Interviewer: What is the target?

Designer: A histidine phosphatase family protein from a Saprospiraceae bacterium. Its site is mostly loops and helices, with many charged side chains.

Interviewer: Here is the target sequence: MQKLIFVVRHAKSSWESPLKDLDRPLNDRGIRTAPIMAALFKDLILGPTLVISSPANRAFSTAKVFHAECQLEEPIKVVNDLYFGDEESYLESIRKVADKFRTVALFGHNPKVEDFSARVVNGYTGNVPTCAIMSFISEVNEWKEVDWSTIQYNKHYFPKELE

And the starting design, an 86-residue minibinder: QIVFKFDENDPDFKFVKANIAQMSLENLQEFIYELRDALIEKLGQKKATPEQIKNMEKEFYKHFGHHMTPEQKKKVKSVFAKLKNQ

Predicted starting complex, target first:
């Protein structure tokens, strides 16, 4: 069965705040970009969809916009290792998705998004800008069967390319 | 030819300069990736060349090297090495 995997780099954030790193908010550009990309994402998803986010405010704020635009019923799941881990942590999160979901979207950070994108079958090796949607497909019966050899890069959607 | 330079009047630059010693290694890595994003956007290209990344690295150390811990310097060196090899 074809499973849809999206990995999204968080929208652009502010550095000018005295807040802790996990608390850094989206900046004005990020706030404008996230709804545009969320509207596109709504047309890309199929079936029951789980949204997984890093605990960082910039990632969760981006995920909330996408989640709300798609009117998803399943609450956003927060996974600490999308922030603290590496690209293996993204695979591990995907493998734990309940089989009732057809689509998963993970909201995280570079370099992990770029490392994940490059490591899959026919992977993407370029720059992944903020709020980019990286699309992948895996042909497996259950999410626990997902592995680097089963994930194929599909396409990408970058904010600049939509203008 | 566009050479990477910091805008010293940018609030983001000023905040990072004042606080870089307190930044986590992860935060520092993300900052560098966002600098690479800004460079690529300004260049109008899909990638920065290794030479362009090397110039960004020189500018980074010029403004921040003095303020970084040894652990941060090791991380920054690793991040720039990775970016030069993309």
């Amino acid at each position: 069965m074809q499973k849809l995997i999206f990995v999204v780099r968080h929208a652009k954030s502010s550095w000018e705040s005295p807040l802790k790193d996990l608390d850094r908010p989206l900046n004005d550009r990020g706030i404008r970009t996230a709804p545009i990309m969320a509207a596109l994402f709504k047309d890309l998803i199929l079936g029951p969809t789980l949204v997984i986010s890093s605990p960082a405010n910039r990632a969760f704020s981006t995920a909330k916009v996408f989640h709300a635009e798609c009117q998803l019923e399943e609450p956003i799941k927060v996974v600490n290792d999308l922030y603290f881990g590496d690209e293996e942590s993204y695979l591990e999160s995907i493998r734990k998705v309940a089989d009732k979901f057809r689509t998963v979207a993970l909201f995280g950070h570079n370099p992990k998004v770029e490392d994940f994108s490059a490591r899959v079958v026919n992977g993407y090796t370029g720059n992944v800008p903020t709020c980019a949607i990286m699309s992948f497909i895996s042909e497996v019966n259950e999410w626990k069967e997902v592995d680097w050899s089963t994930i194929q890069y599909n396409k990408h959607y970058f904010p600049k390319e939509l203008e | 030819q566009i050479v990477f330079k910091f805008d010293e009047n940018d609030p983001d630059f000023k905040f990072v300069k004042a606080n870089i010693a307190q930044m986590s290694l992860e935060n520092l890595q993300e900052f560098i990736y966002e600098l690479r994003d800004a460079l690529i956007e300004k260049l109008g290209q899909k990638k920065a060349t290794p030479e362009q990344i090397k110039n960004m690295e020189k500018e980074f150390y010029k403004h921040f090297g003095h303020h970084m811990t040894p652990e941060q310097k090791k991380k920054v060196k690793s991040v720039f090495a990775k970016l030069k090899n993309q």

Designer: Every structure and binding effect here is a prediction, not a measurement. The binder's first helix lies along the target's W15–P18 loop, while its second runs past the target's R9, R24, R58 and P111. Substitutions are always in the binder, and each candidate is compared with the reference, the best design so far.

Interviewer: Would E26->M + E30->M + E41->K be preferred over the starting design?

Designer: No, the reference is predicted to bind better. The methionines rest against the target's Y83, but salt bridges to its K112, R24, R58, R29 and K160 disappear, and the new lysine faces R29. Removing so much negative charge probably suits this basic surface poorly.

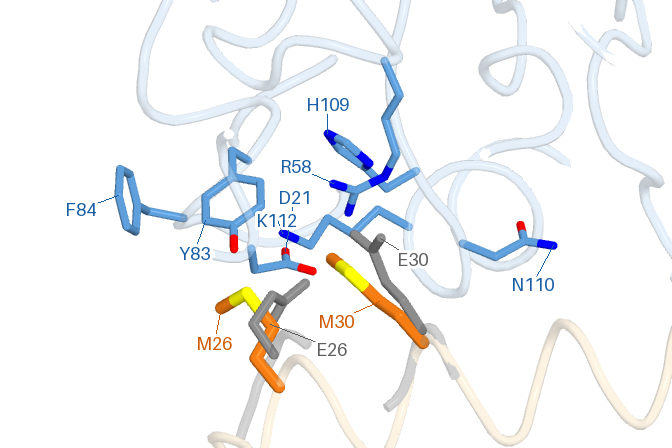
E26->M and E30->M near the target's R58, Y83 and K112, with old side chains gray, new ones orange and target residues blue. Dashes in these pictures mark polar contacts in a single prediction; the text counts only contacts that most of the models share.

Interviewer: Where does D12->S + E30->N land?

Designer: On par, in the predictions. Serine loses the hydrogen bonds to the target's W15 and E16 backbone, and asparagine trades the arginine bridges for a hydrogen bond to its D21. Both also remove an acid from beside a target acid, which may compensate.

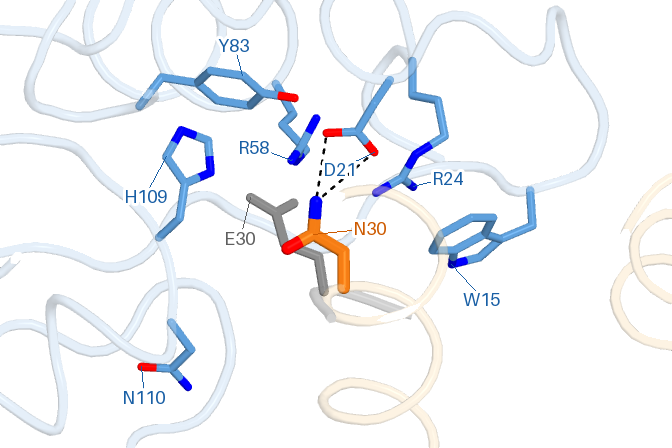
E30->N among the target's W15, D21, R24 and R58.

Interviewer: Should I expect N27->Q + F31->Y to boost binding?

Designer: Yes, a boost is predicted, and this becomes the reference. Both positions still lie against the target's W15, and position 27 against its D21. Glutamine's reach or tyrosine's hydroxyl may improve the fit, but the contacts don't reveal why.

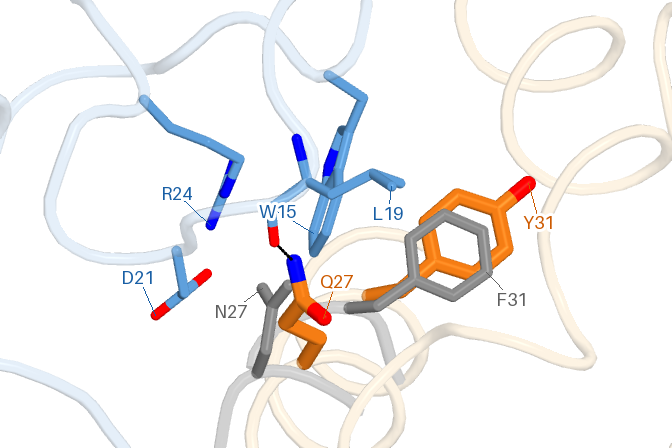
N27->Q and F31->Y beside the target's W15 and D21.

Interviewer: How does E34->D + I40->L alter recognition of the target?

Designer: Predicted recognition is unchanged. The shorter acid keeps a hydrogen bond to the target's W15 and gains a salt bridge to its R9, but stops packing against W15, perhaps an even trade. Leucine meets the target's N127 as isoleucine does.

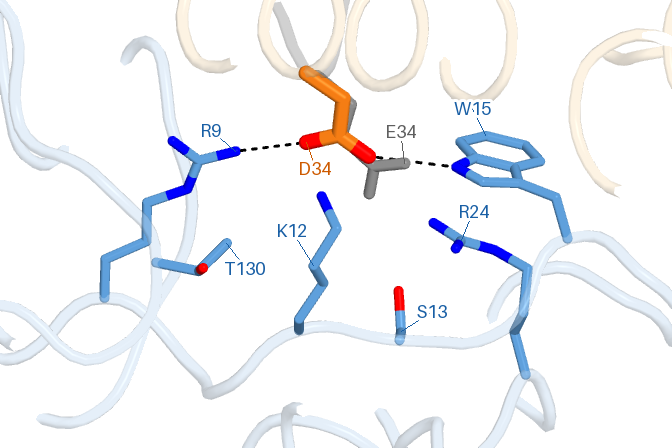
E34->D with the target's R9, S13 and W15.

Interviewer: Would Q29->D + L43->N compromise the binder's hold?

Designer: Yes, the modelled hold weakens. Position 29 still touches the target's P111, though a charged group is a poor partner for a proline ring. Position 43 has no lasting target contact either way, so losing leucine might instead unsettle the binder's own helix.

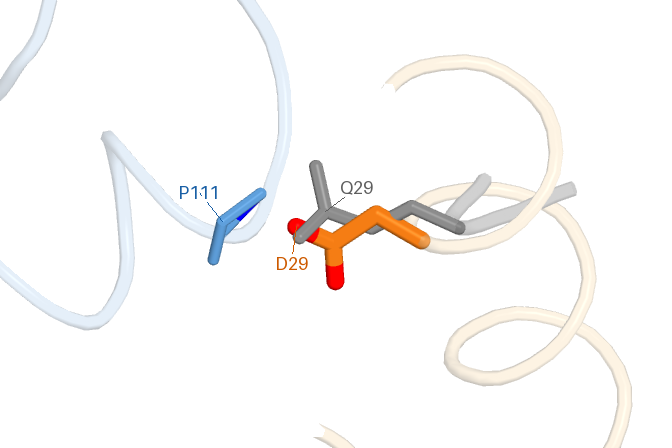
Q29->D against the target's P111.

Interviewer: Would N19->L + Q22->L be preferred?

Designer: No, the predictions favor the reference. Neither original residue touches the target consistently. The leucine at 19 gains a hydrophobic contact with the target's own L19, while the other finds no partner. The contacts leave the decline unexplained.

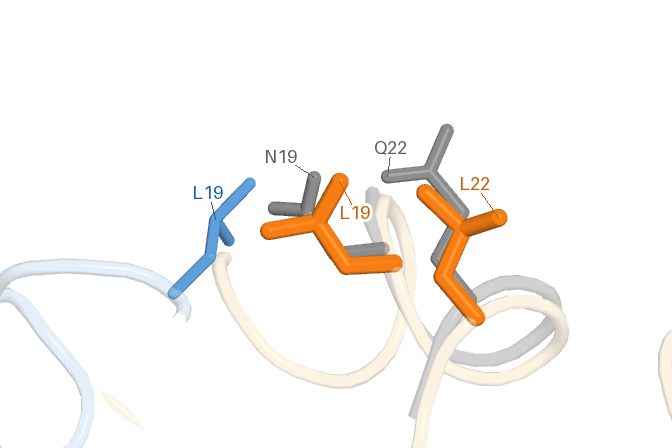
N19->L and Q22->L near the target's L19.

Interviewer: Where does F15->L + Q29->L land?

Designer: Below the reference in predicted binding. Leucine at 15 still meets the target's W15 and E16 but loses S17, while leucine at 29 stays on its P111. Thinner coverage of the loop could matter, as could losing glutamine's polar tip.

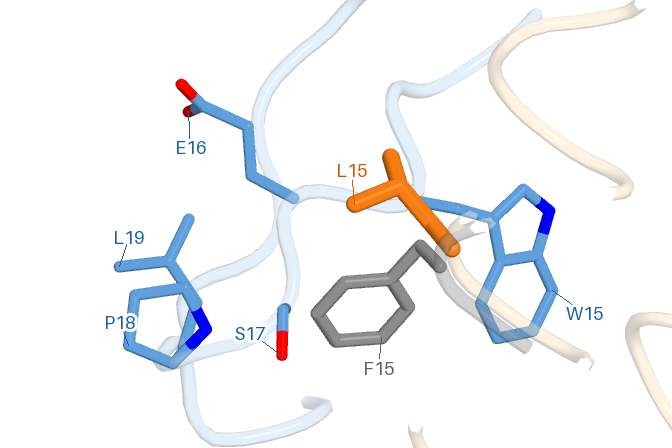
F15->L along the target's loop from W15 to L19.

Interviewer: Should I expect a boost from P11->R + Q45->D?

Designer: No, expect no change. Arginine adds a salt bridge to the target's E16, and aspartate only grazes its K160. Exposed charge pairs often contribute little, because water already satisfies both partners.

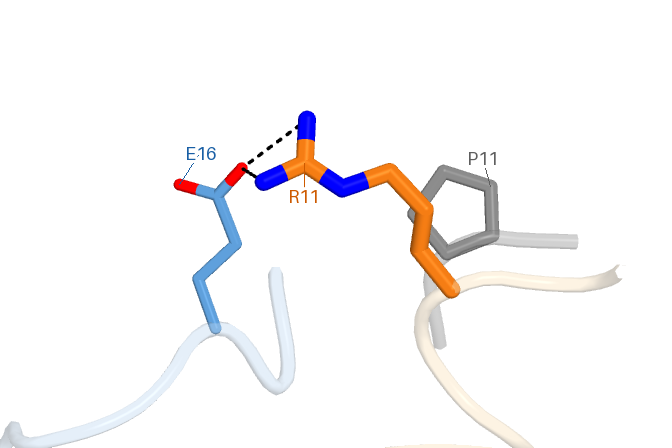
P11->R beside the target's E16.

Interviewer: How does D12->E + E34->D + K47->H alter recognition?

Designer: It worsens in the model. D34 again bridges to the target's R9, and histidine settles against its T125. Glutamate at 12 keeps the backbone hydrogen bond to the target's W15 but now presses against E16, a fellow acid, which is a plausible cost.

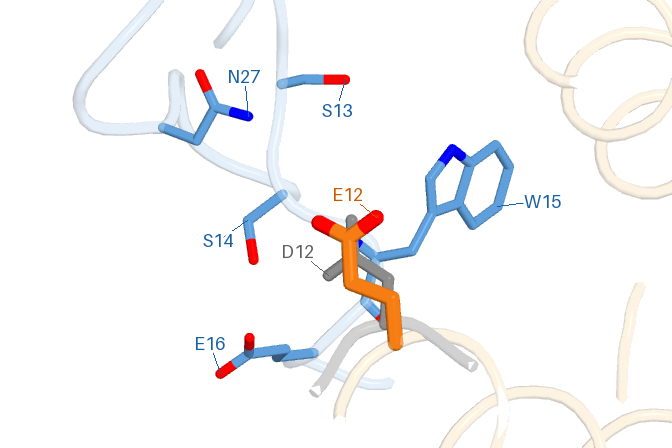
D12->E near the target's S14, W15 and E16.

Interviewer: Would F15->S + E34->D compromise the hold?

Designer: Unlikely; the predicted hold tightens, and both are carried forward. Where phenylalanine lies against the target's loop, serine hydrogen-bonds to the backbone of W15 and E16. D34 bridges to the target's R9. The binder's D12 also gains a bond to the E16 backbone, its V16 meets W15, and its N19 meets P18. A small polar side chain may let the helix nestle closer, though this pair cannot separate serine's contribution from aspartate's.

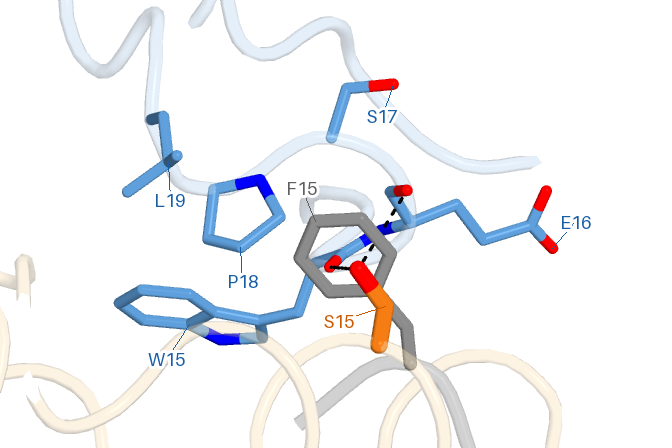
F15->S alongside the target's W15, E16, S17 and P18.

Interviewer: Would M23->F + E26->N + K46->D be preferred?

Designer: Yes, it is predicted to bind better and becomes the reference. Phenylalanine keeps methionine's contacts with the target's W15 and P18, and a flat ring may fit those rings better. Position 26 has no stable target contact before or after, and 46 only brushes the target's N127. The binder's K47 gains a hydrogen bond to T125, while its Q27 loses one to D21. No substitution can be credited alone.

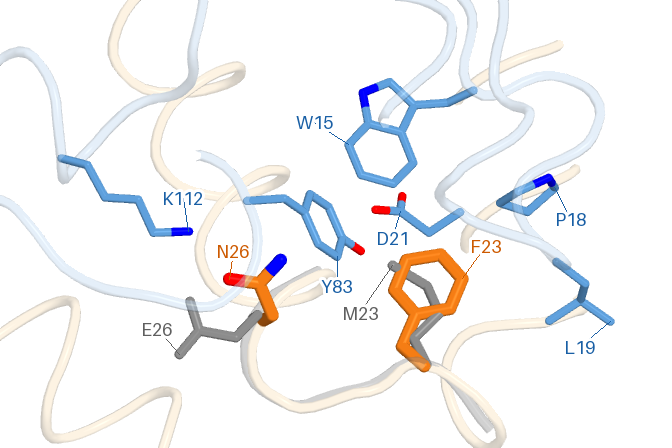
M23->F and E26->N with the target's W15, P18, Y83 and K112.

Interviewer: Where does I40->L + P50->A land?

Designer: Level with the reference, as computed. Leucine again takes over isoleucine's packing on the target's N127, although the binder's D37 loses its hydrogen bond there. Position 50, in the third helix, stays off the interface.

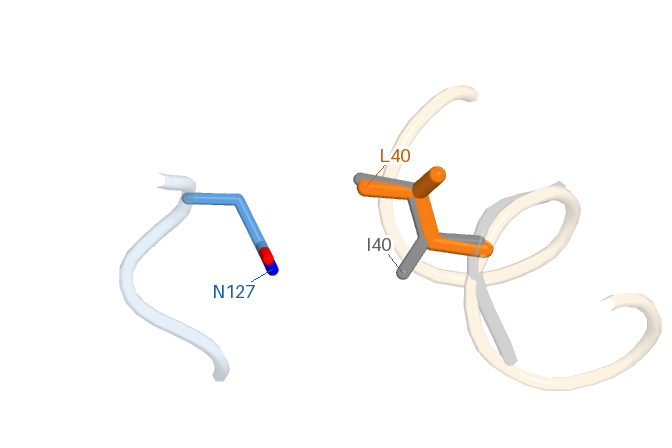
I40->L against the target's N127.

Interviewer: Should I expect K54->A + K74->A to help?

Designer: No, expect the same binding. These positions, in the third and fourth helices, don't engage the target as lysine or alanine, so there is presumably little to gain or lose.

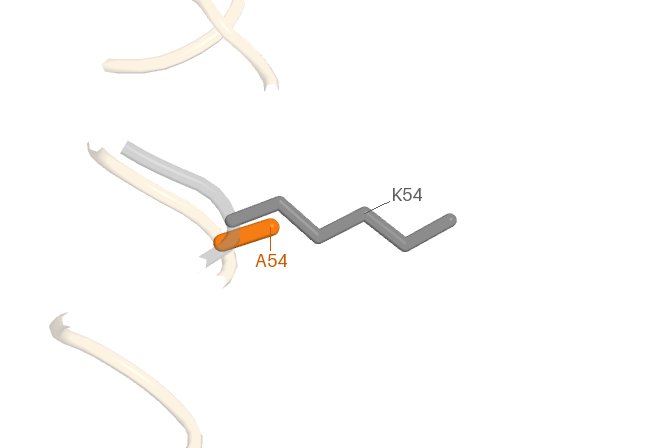
K54->A, with no target residue close enough to be drawn.

Interviewer: How does K47->F + Q86->I alter recognition?

Designer: The model shows no change. Phenylalanine gives up lysine's hydrogen bond to the target's T125, while the terminal isoleucine packs against that threonine, which glutamine only skims. These peripheral changes may cancel, or both may matter little.

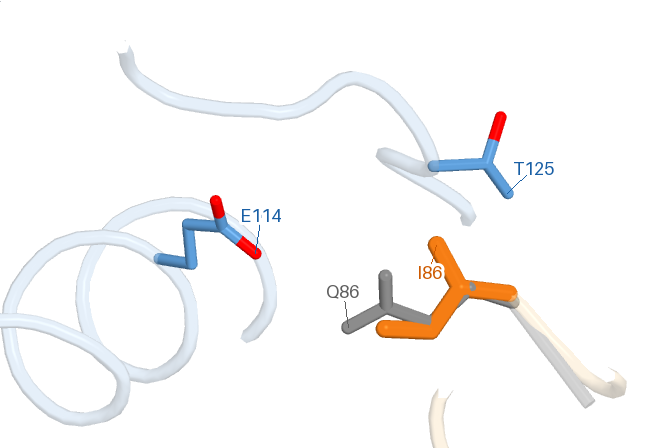
Q86->I near the target's E114 and T125.

Interviewer: Would Q22->P + Y61->L + H63->V compromise the hold?

Designer: Yes, a weaker hold is predicted. Proline loses glutamine's contact with the target's L19, and the binder's N19 and F23 both come off the target's P18. Proline may distort the end of the first helix. Positions 61 and 63 remain out of contact but could affect the fold.

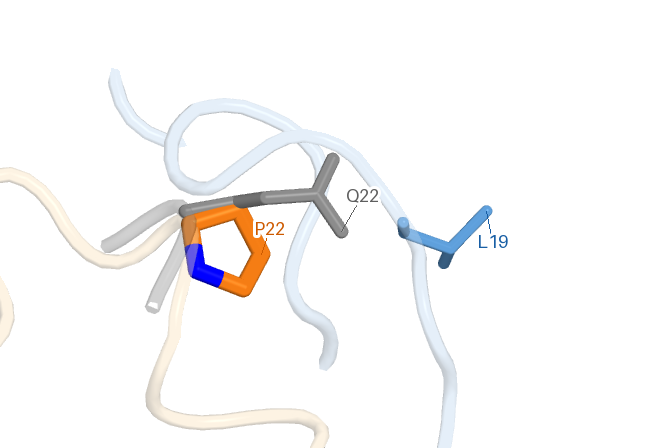
Q22->P near the target's L19.

Interviewer: Would V16->I + Q22->R + D34->N be preferred?

Designer: No, the reference has better predicted binding. Isoleucine still touches the target's W15, but arginine leaves its L19. Neutral asparagine reduces the R9 salt bridge to a hydrogen bond and drops the bond to W15. Either position's losses could contribute.

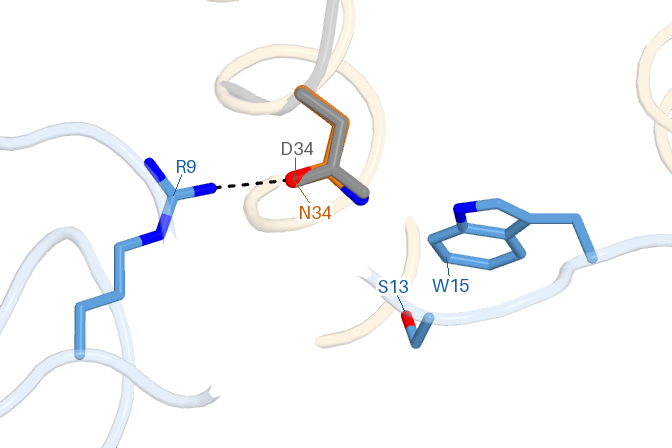
D34->N with the target's R9, S13 and W15.

Interviewer: Where does D12->E + Q27->H + Q29->H land?

Designer: Below the reference, by prediction. Glutamate again crowds the target's E16, and loses the bond to its backbone. Histidine at 27 touches the target's W15 and D21 but gives up glutamine's hydrogen bond to the P18 backbone, while histidine at 29 stays on P111. A looser grip on the loop is a reasonable inference.

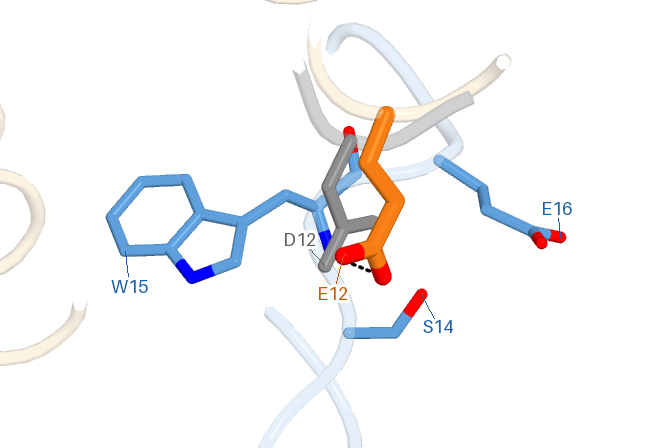
D12->E beside the target's S14, W15 and E16.

Interviewer: Which design is best overall?

Designer: The one carrying F15->S + M23->F + E26->N + N27->Q + F31->Y + E34->D + K46->D. It is predicted to bind far better than the start, with a confidently modelled interface.

Its sequence is: QIVFKFDENDPDFKSVKANIAQFSLNQLQEYIYDLRDALIEKLGQDKATPEQIKNMEKEFYKHFGHHMTPEQKKKVKSVFAKLKNQ

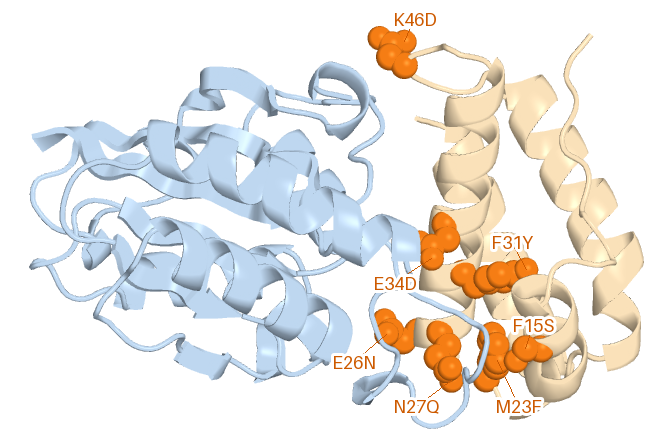
The final complex, with the target pale blue, the binder pale orange and side chains differing from the start as orange spheres.

Interviewer: What does this target want from a binder?

Designer: The predictions favor a close fit around the target's W15 loop. The binder's short polar D12 and S15, along with Q27, hydrogen-bond to the loop's backbone, while its V16, F23 and Y31 supply hydrophobic and aromatic surfaces for the tryptophan.

Along the second helix, they favor acids facing the target's arginines: D34 and D37 at R9, E41 at R29, and E30 at R24 and R58, though asparagine at 30 is tolerated alongside serine at 12. The binder's Q29 and Y33 cover the target's P111, its R36 and K82 pair with E114 and D115, and position 40 accepts isoleucine or leucine.

They disfavor candidates that strip several acids from the second helix, lengthen D12 to glutamate, or replace Q22 or Q29. Those warnings all come from combined substitutions, so individual blame is uncertain. Extra contacts at the edges do not by themselves bring a predicted gain.